The target is a DNA-binding transcriptional regulator of the MarR family from Paenibacillus, possibly just one domain of it.

Target sequence: MGTLTFSIEKVILNYIVKLLTKWRGTDRMDQLQEENLPSIDSKQDALQEYLLHLPLPNTAFFIMVEATANLVAVSEKYWQSKGLNGARIRVLVEIAKDGGTMLPSVLAEKIGVTKANISLLLTPLERDGYIARAEHARDGRKTVISITDAGRTLLSGHLPGNREAVARQMDKLDEQEQHQLIILLQKLNMS

The site combines helical residues, including R88, R90, L120 and R127, with loops at G83–N85 and G112–T114. The binder is a 64-residue minibinder, initially without a reliable bound pose.

Starting binder: GREQYEREYEAALEAAKQAFEDYVEAIRSGASDEDVRKAFQNWRTVAYALPGASQDLRREIRRE

Predicted complex (target, then binder):
């Protein structure tokens, strides 16, 4: 109890609902549509038919989103089994990759959160002793975030297990398929 | 104590609600693709913090 499942599926569902609402025109034609609308069974059949027969690009998009959500869930289950959280682990990883010290504004940019929201990730890490705040070496008015020895130990103790758990899911694809997947996804990420 | 964990949970919950509303508003208002992406990334990351805050609070309650 108390674990709220974050899912890309909820974002997709909201998008589909908005698309279907706009497609059906329900906000603008209430009187006419109510009088001439098919039965409630017919409305459910039309929605089901739309959802089951998407064009190829849309089908590929939704399957890719679902596969990604499943892999993220595997990773997050690993962290939860250790009493940890993947978003917090990502913060530690980003700091460690940058030499162990980072400005909060730079960290917010790398993580992809607003400056106002970076504290949501930093507060519990500082409380648990995985990061510390310090004065900037050349500008004592600036604060930097540093990963502690405890934070480094946390990463080295758990990152290999997490990566192994995700890799086991990827073994459903053979090596050639994994290479092709990388190529295809890099192509999608090109500007 | 427990009160600190409750405050952290409430802050994470409020931030997740606000981040979602900001993302929906970016879509509805026709914001640039970059701004929509940034709003989505912010919401996803903040929402991922919420399970951790919930877990911390539950763990603290069990210790009492």
């Amino acid at each position: 109890m108390g674990t709220l499942t974050f899912s890309i599926e909820k974002v997709i569902l909201n998008y589909i609902v908005k698309l279907l609402t706009k497609w059906r025109g329900t906000d603008r034609m209430d009187q006419l549509q109510e009088e001439n609308l098919p039965s409630i069974d017919s409305k459910q059949d039309a929605l089901q038919e739309y959802l089951l027969h998407l064009p190829l690009p849309n089908t590929a998009f939704f399957i890719m989103v679902e596969a990604t959500a499943n892999l993220v869930a595997v990773s997050e289950k690993y962290w939860q089994s250790k009493g940890l959280n993947g978003a917090r682990i990502r913060v530690l990883v980003e700091i460690a990759k940058d030499g162990g010290t980072m400005l909060p504004s730079v960290l917010a940019e790398k993580i992809g959160v607003t400056k106002a929201n970076i504290s949501l990730l930093l507060t519990p890490l500082e409380r648990d002793g995985y990061i510390a705040r310090a004065e900037h070496a050349r500008d004592g008015r600036k604060t930097v975030i540093s990963i502690t020895d405890a934070g480094r130990t946390l990463l080295s103790g758990h990152l290999p297990g997490n990566r192994e758990a995700v890799a086991r899911q990827m073994d459903k694809l053979d090596e050639q398929e994994q290479h092709q997947l990388i190529i295809l996804l890099q192509k999608l990420n090109m500007s | 104590g427990r009160e600190q964990y409750e405050r952290e949970y409430e802050a994470a919950l409020e931030a997740a609600k606000q981040a979602f509303e900001d993302y929906v508003e970016a879509i509805r208002s026709g914001a640039s693709d970059e701004d929509v992406r940034k709003a989505f990334q912010n919401w996803r990351t903040v929402a991922y913090a919420l399970p951790g805050a919930s877990q911390d609070l539950r763990r603290e309650i069990r210790r009492e």

All structures and binding effects here are computed, and only experiments could confirm them. Each variant mutates the incumbent, the best binder so far, and is compared with it.

## Variant 1: F20L and N42H

Would F20L in the binder's first helix, with N42H in its second, improve it?

Result: Probably not; it looks worse. Neither version docks convincingly, so contacts cannot explain the difference.

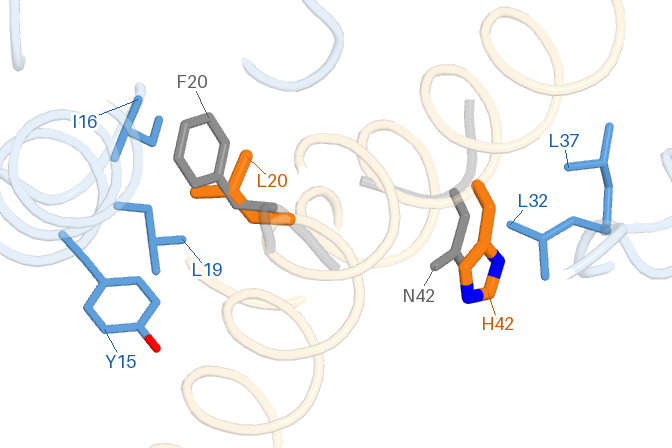
F20L and N42H near target Y15, I16 and L19, with old side chains gray, new ones orange and target residues blue. Dashes in these pictures mark polar contacts in a single prediction; the text counts only contacts that most of the models share.

## Variant 2: Y48Q

Does Y48Q, in the second helix, make the binder bind better?

Result: Yes, predicted binding goes up. A credible pose appears, with a backbone hydrogen bond between Q48 and target N85. The slimmer glutamine may let the helix settle where tyrosine could not. This becomes the incumbent.

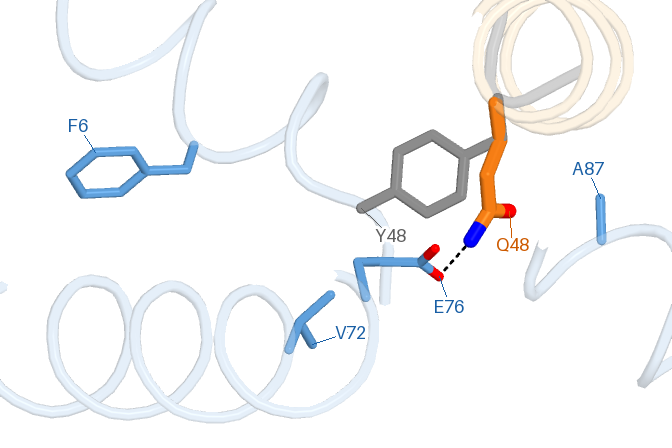
Y48Q with target F6, V72, E76 and A87.

## Variant 3: E8P and Y23N

With E8P and Y23N in the first helix, does the variant retain, exceed or fall short of the incumbent's binding?

Result: It is predicted to fall far short, and the pose becomes uncertain. E8 had rested against target T123 and formed a salt bridge with R127, while Y23 had no stable contact. Proline removes that charge and may distort the helix, though Y23N could also contribute.

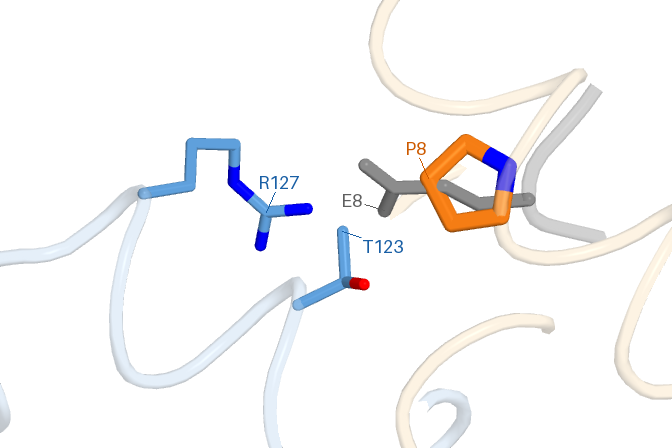
E8P with target T123 and R127.

## Variant 4: Q41W and T45S

Do Q41W and T45S, in the second helix, favour or disfavour binding?

Result: They disfavour it in the prediction. Q41 had lain against target G112 and T45 against V113; now no dependable pose remains. Tryptophan may crowd the loop, or serine may offer it too little surface.

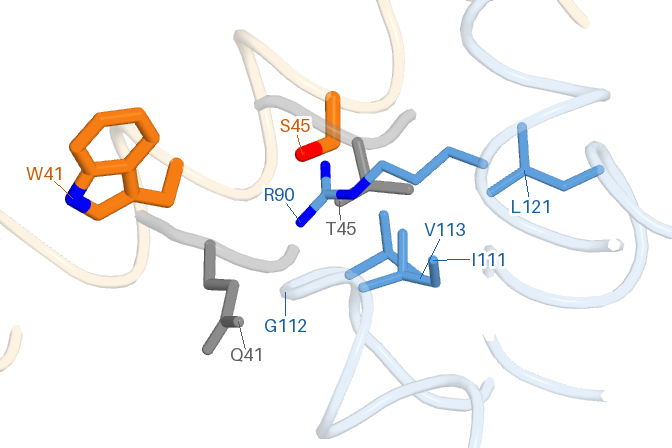
Q41W and T45S with target I111, G112 and V113.

## Variant 5: T45I

True or false: would T45I boost affinity?

Result: False; predicted affinity stays about level. The pose moves, but isoleucine meets target V113 just as threonine did. A little extra hydrophobicity seems insufficient, and the incumbent stays.

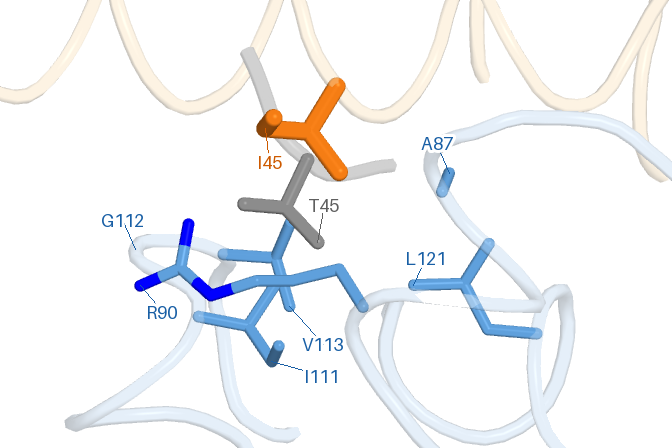
T45I with target I111, V113 and L121.

## Variant 6: G52T

Would G52T, in the second helix, make the binder better?

Result: Probably not; it looks far worse. The backbone of G52 had hydrogen-bonded to target R88, and the variant has no trustworthy pose. A branched side chain plausibly blocks the close approach that glycine allows.

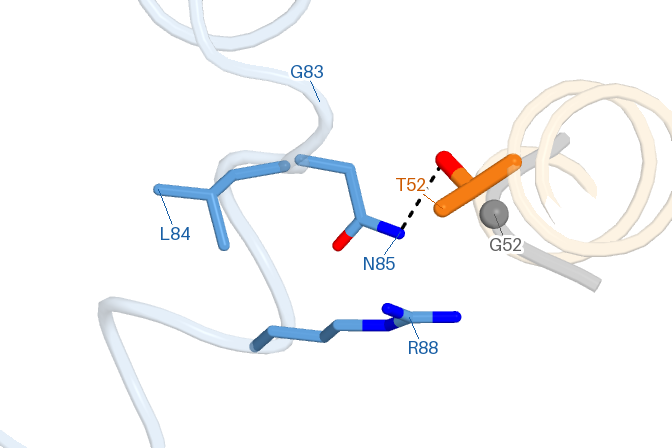
G52T with target G83, L84, N85 and R88.

## Variant 7: T45W and Q48E

Do T45W and Q48E together strengthen binding?

Result: Yes, modelled binding goes up. Where T45 met only target V113, W45 also reaches R90, V91, I111 and L121 and hydrogen-bonds to the I111 backbone. Its broad ring apparently fills a largely hydrophobic pocket that isoleucine could not span.

E48 keeps the backbone bond to target N85 and adds a salt bridge with R90. The pose adjusts, bringing binder N42 against target T114. Either mutation may drive the gain, and both are carried forward.

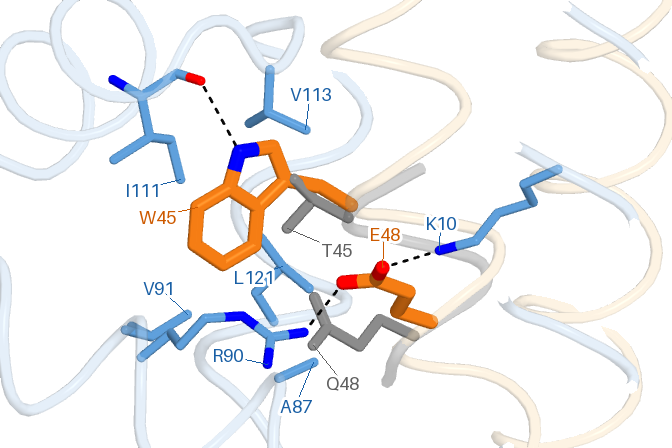
T45W and Q48E with target R90, V91, I111, V113 and L121.

## Variant 8: Y23F

Does Y23F retain, exceed or fall short of the incumbent's binding?

Result: It is expected to retain it. Y23 had no lasting contact and F23 only grazes target V11, so the hydroxyl seems unimportant. The mutation is not kept.

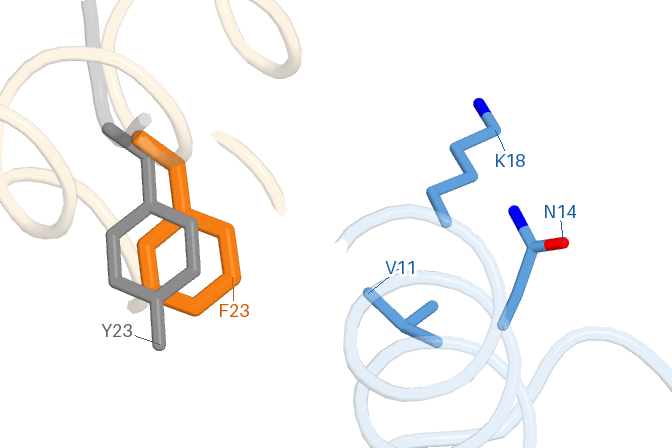
Y23F with target V11, N14 and K18.

## Variant 9: E8K

Does E8K favour or disfavour binding?

Result: It strongly disfavours predicted binding, leaving no reliable pose. E8 had formed a salt bridge with target R127, and lysine probably turns that attraction into repulsion.

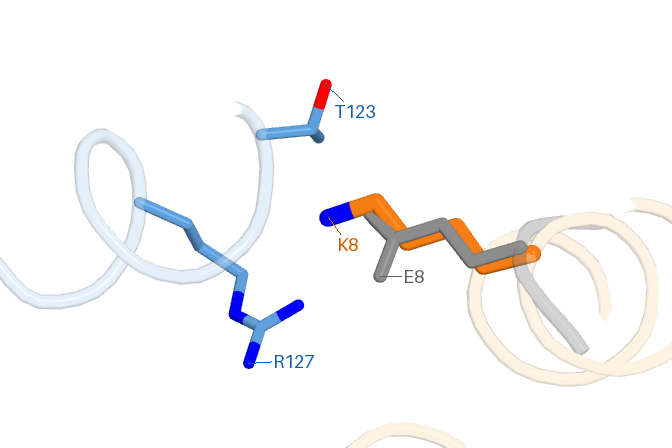
E8K with target T123 and R127.

## Variant 10: E8Y and Q55M

True or false: would E8Y, with Q55M in the second helix, boost affinity?

Result: True, computed affinity goes up. Y8 gives up the salt bridge to target R127, but lies against L120, T123 and P124 and hydrogen-bonds to the L120 backbone. A negative charge is therefore not essential here. M55 settles against target G83 and L84, which Q55 only brushed.

The added nonpolar contact may outweigh the losses, which include binder Q41 against target G112 and binder N42 against target T114. Both mutations are kept, their separate effects unknown.

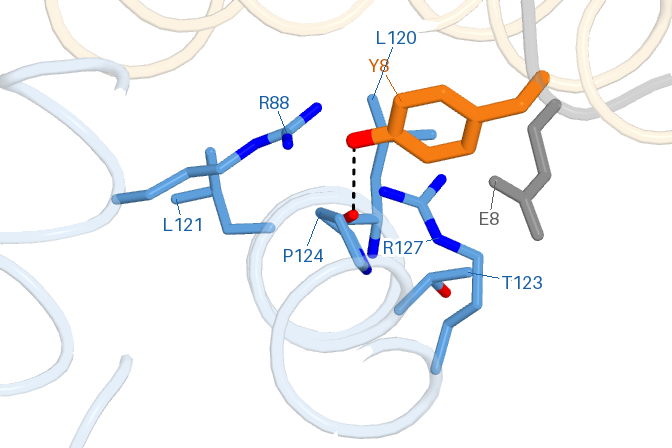
E8Y with target L120, T123, P124 and R127.

## Variant 11: P51E

Would P51E, in the second helix, make the binder better?

Result: Probably, yes. P51 only skimmed target N85, whereas E51 reaches M1 and L4. The pose shifts, and binder A12, N42 and W45 gain contact with target L120, T114 and A87, respectively. No salt bridge appears, so the benefit may come from longer reach or from freeing the helix of proline. This is the new incumbent.

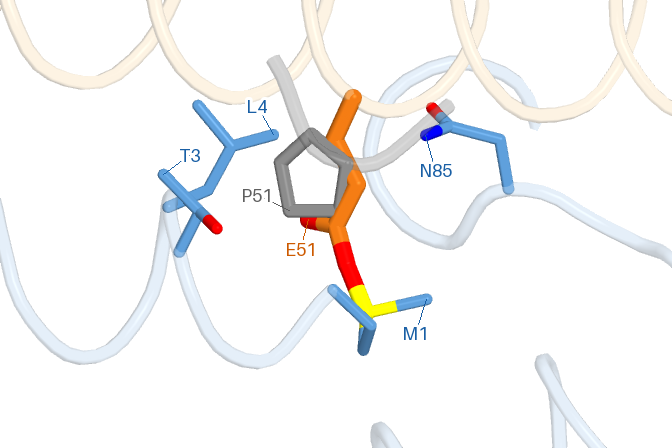
P51E with target M1, T3, L4 and N85.

## Variant 12: A47I and D56T

Do A47I and D56T, in the second helix, improve binding?

Result: No, the variant is predicted to bind far worse. Position 47 trades a faint touch on target L4 for contact with F6, and in the altered pose binder Q41 regains target G112. But D56 had salt bridges to target R88 and R127, while T56 hardly reaches R88. Losing that charge is the likely cause, though it is not tested alone.

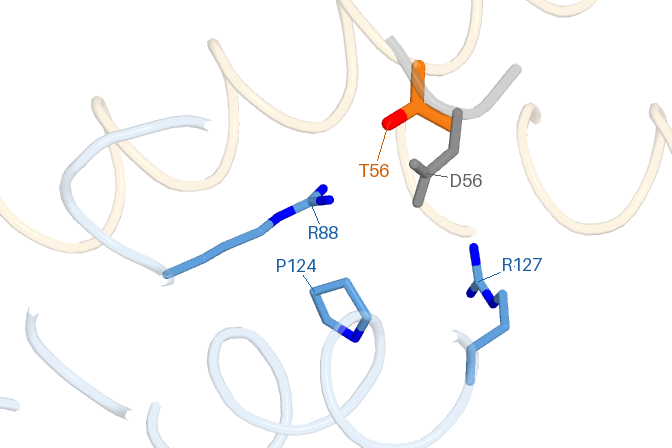
D56T with target R88, P124 and R127.

## Variant 13: A47P

Does A47P retain, exceed or fall short of the incumbent's binding?

Result: It falls far short in the model. P47 meets target T3 instead of grazing L4, and the binder repositions. Its Q41 gains contact with target G112 and a hydrogen bond to the I111 backbone, but its V46 leaves target N117. Proline probably disturbs the helix at the heart of the interface.

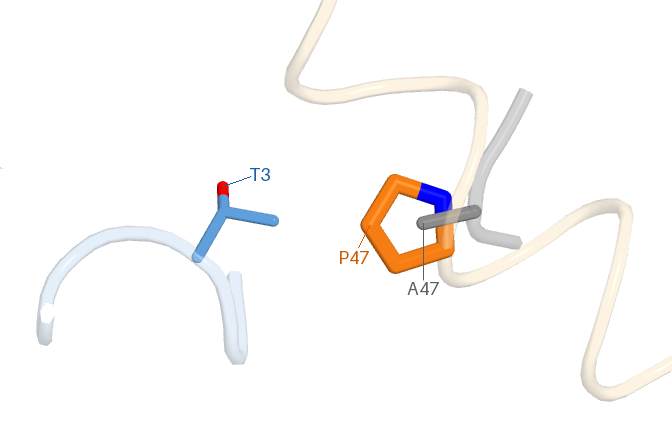
A47P with target T3.

## Variant 14: K38R and A47V

Do K38R and A47V, in the second helix, favour or disfavour binding?

Result: They are predicted to do neither. K38 scarcely met target G112, while R38 forms a salt bridge with E109; V47 loses alanine's slight contact with target L4. The effects may cancel, or an exposed salt bridge may add little. The incumbent stays.

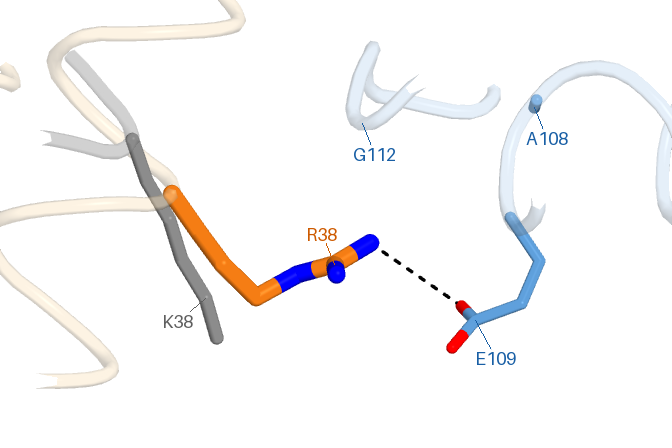
K38R with target A108, E109 and G112.

## Variant 15: N42V and A53L

True or false: would N42V and A53L, in the second helix, boost affinity?

Result: False; predicted affinity drops sharply, and the pose becomes uncertain. N42 had nestled against target V113 and T114, hydrogen-bonding to N117 and the backbones of G112 and T114. Valine's side chain cannot make hydrogen bonds. Leucine may also crowd target R88, which A53 lightly touched, so the cause is unresolved.

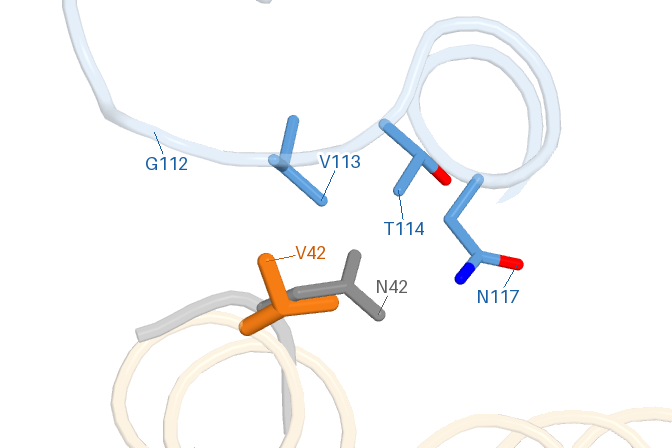
N42V with target G112, V113, T114 and N117.

## What this target wants

The best design is variant 11, carrying E8Y, T45W, Y48E, P51E and Q55M. Its predicted binding is far better than the start's, with a confidently modelled interface.

Final binder: GREQYERYYEAALEAAKQAFEDYVEAIRSGASDEDVRKAFQNWRWVAEALEGASMDLRREIRRE

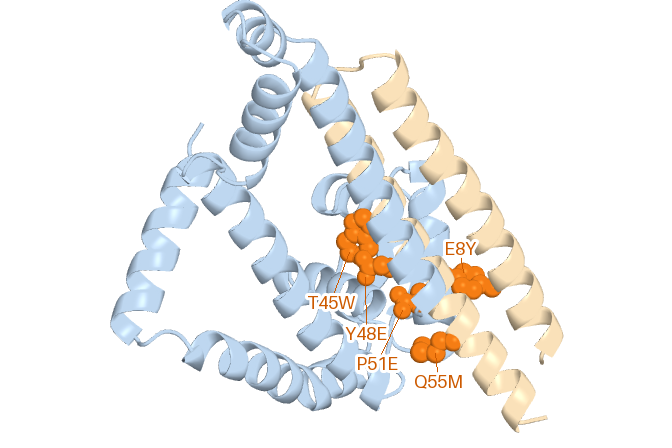
The final complex, with the target pale blue, the binder pale orange and mutated side chains as orange spheres.

The predictions favour an interface carried by the binder's second helix. They prefer a large aromatic at 45 for the pocket around target V91, I111 and L121, and acids at 48 and 56 for target R90, R88 and R127, even though E48 also sits near target E76. Position 42 suits a hydrogen-bonding asparagine, 52 a glycine, 51 a glutamate rather than proline, and 55 a flexible nonpolar side chain. On the first helix, tyrosine at 8 covers target L120 and P124. Several of these preferences rest on paired mutations.

The predictions argue against positive charge at 8, proline at 47 and branching at 52. Less certainly, they warn against proline at 8 and against removing the polar groups at 42 or 56.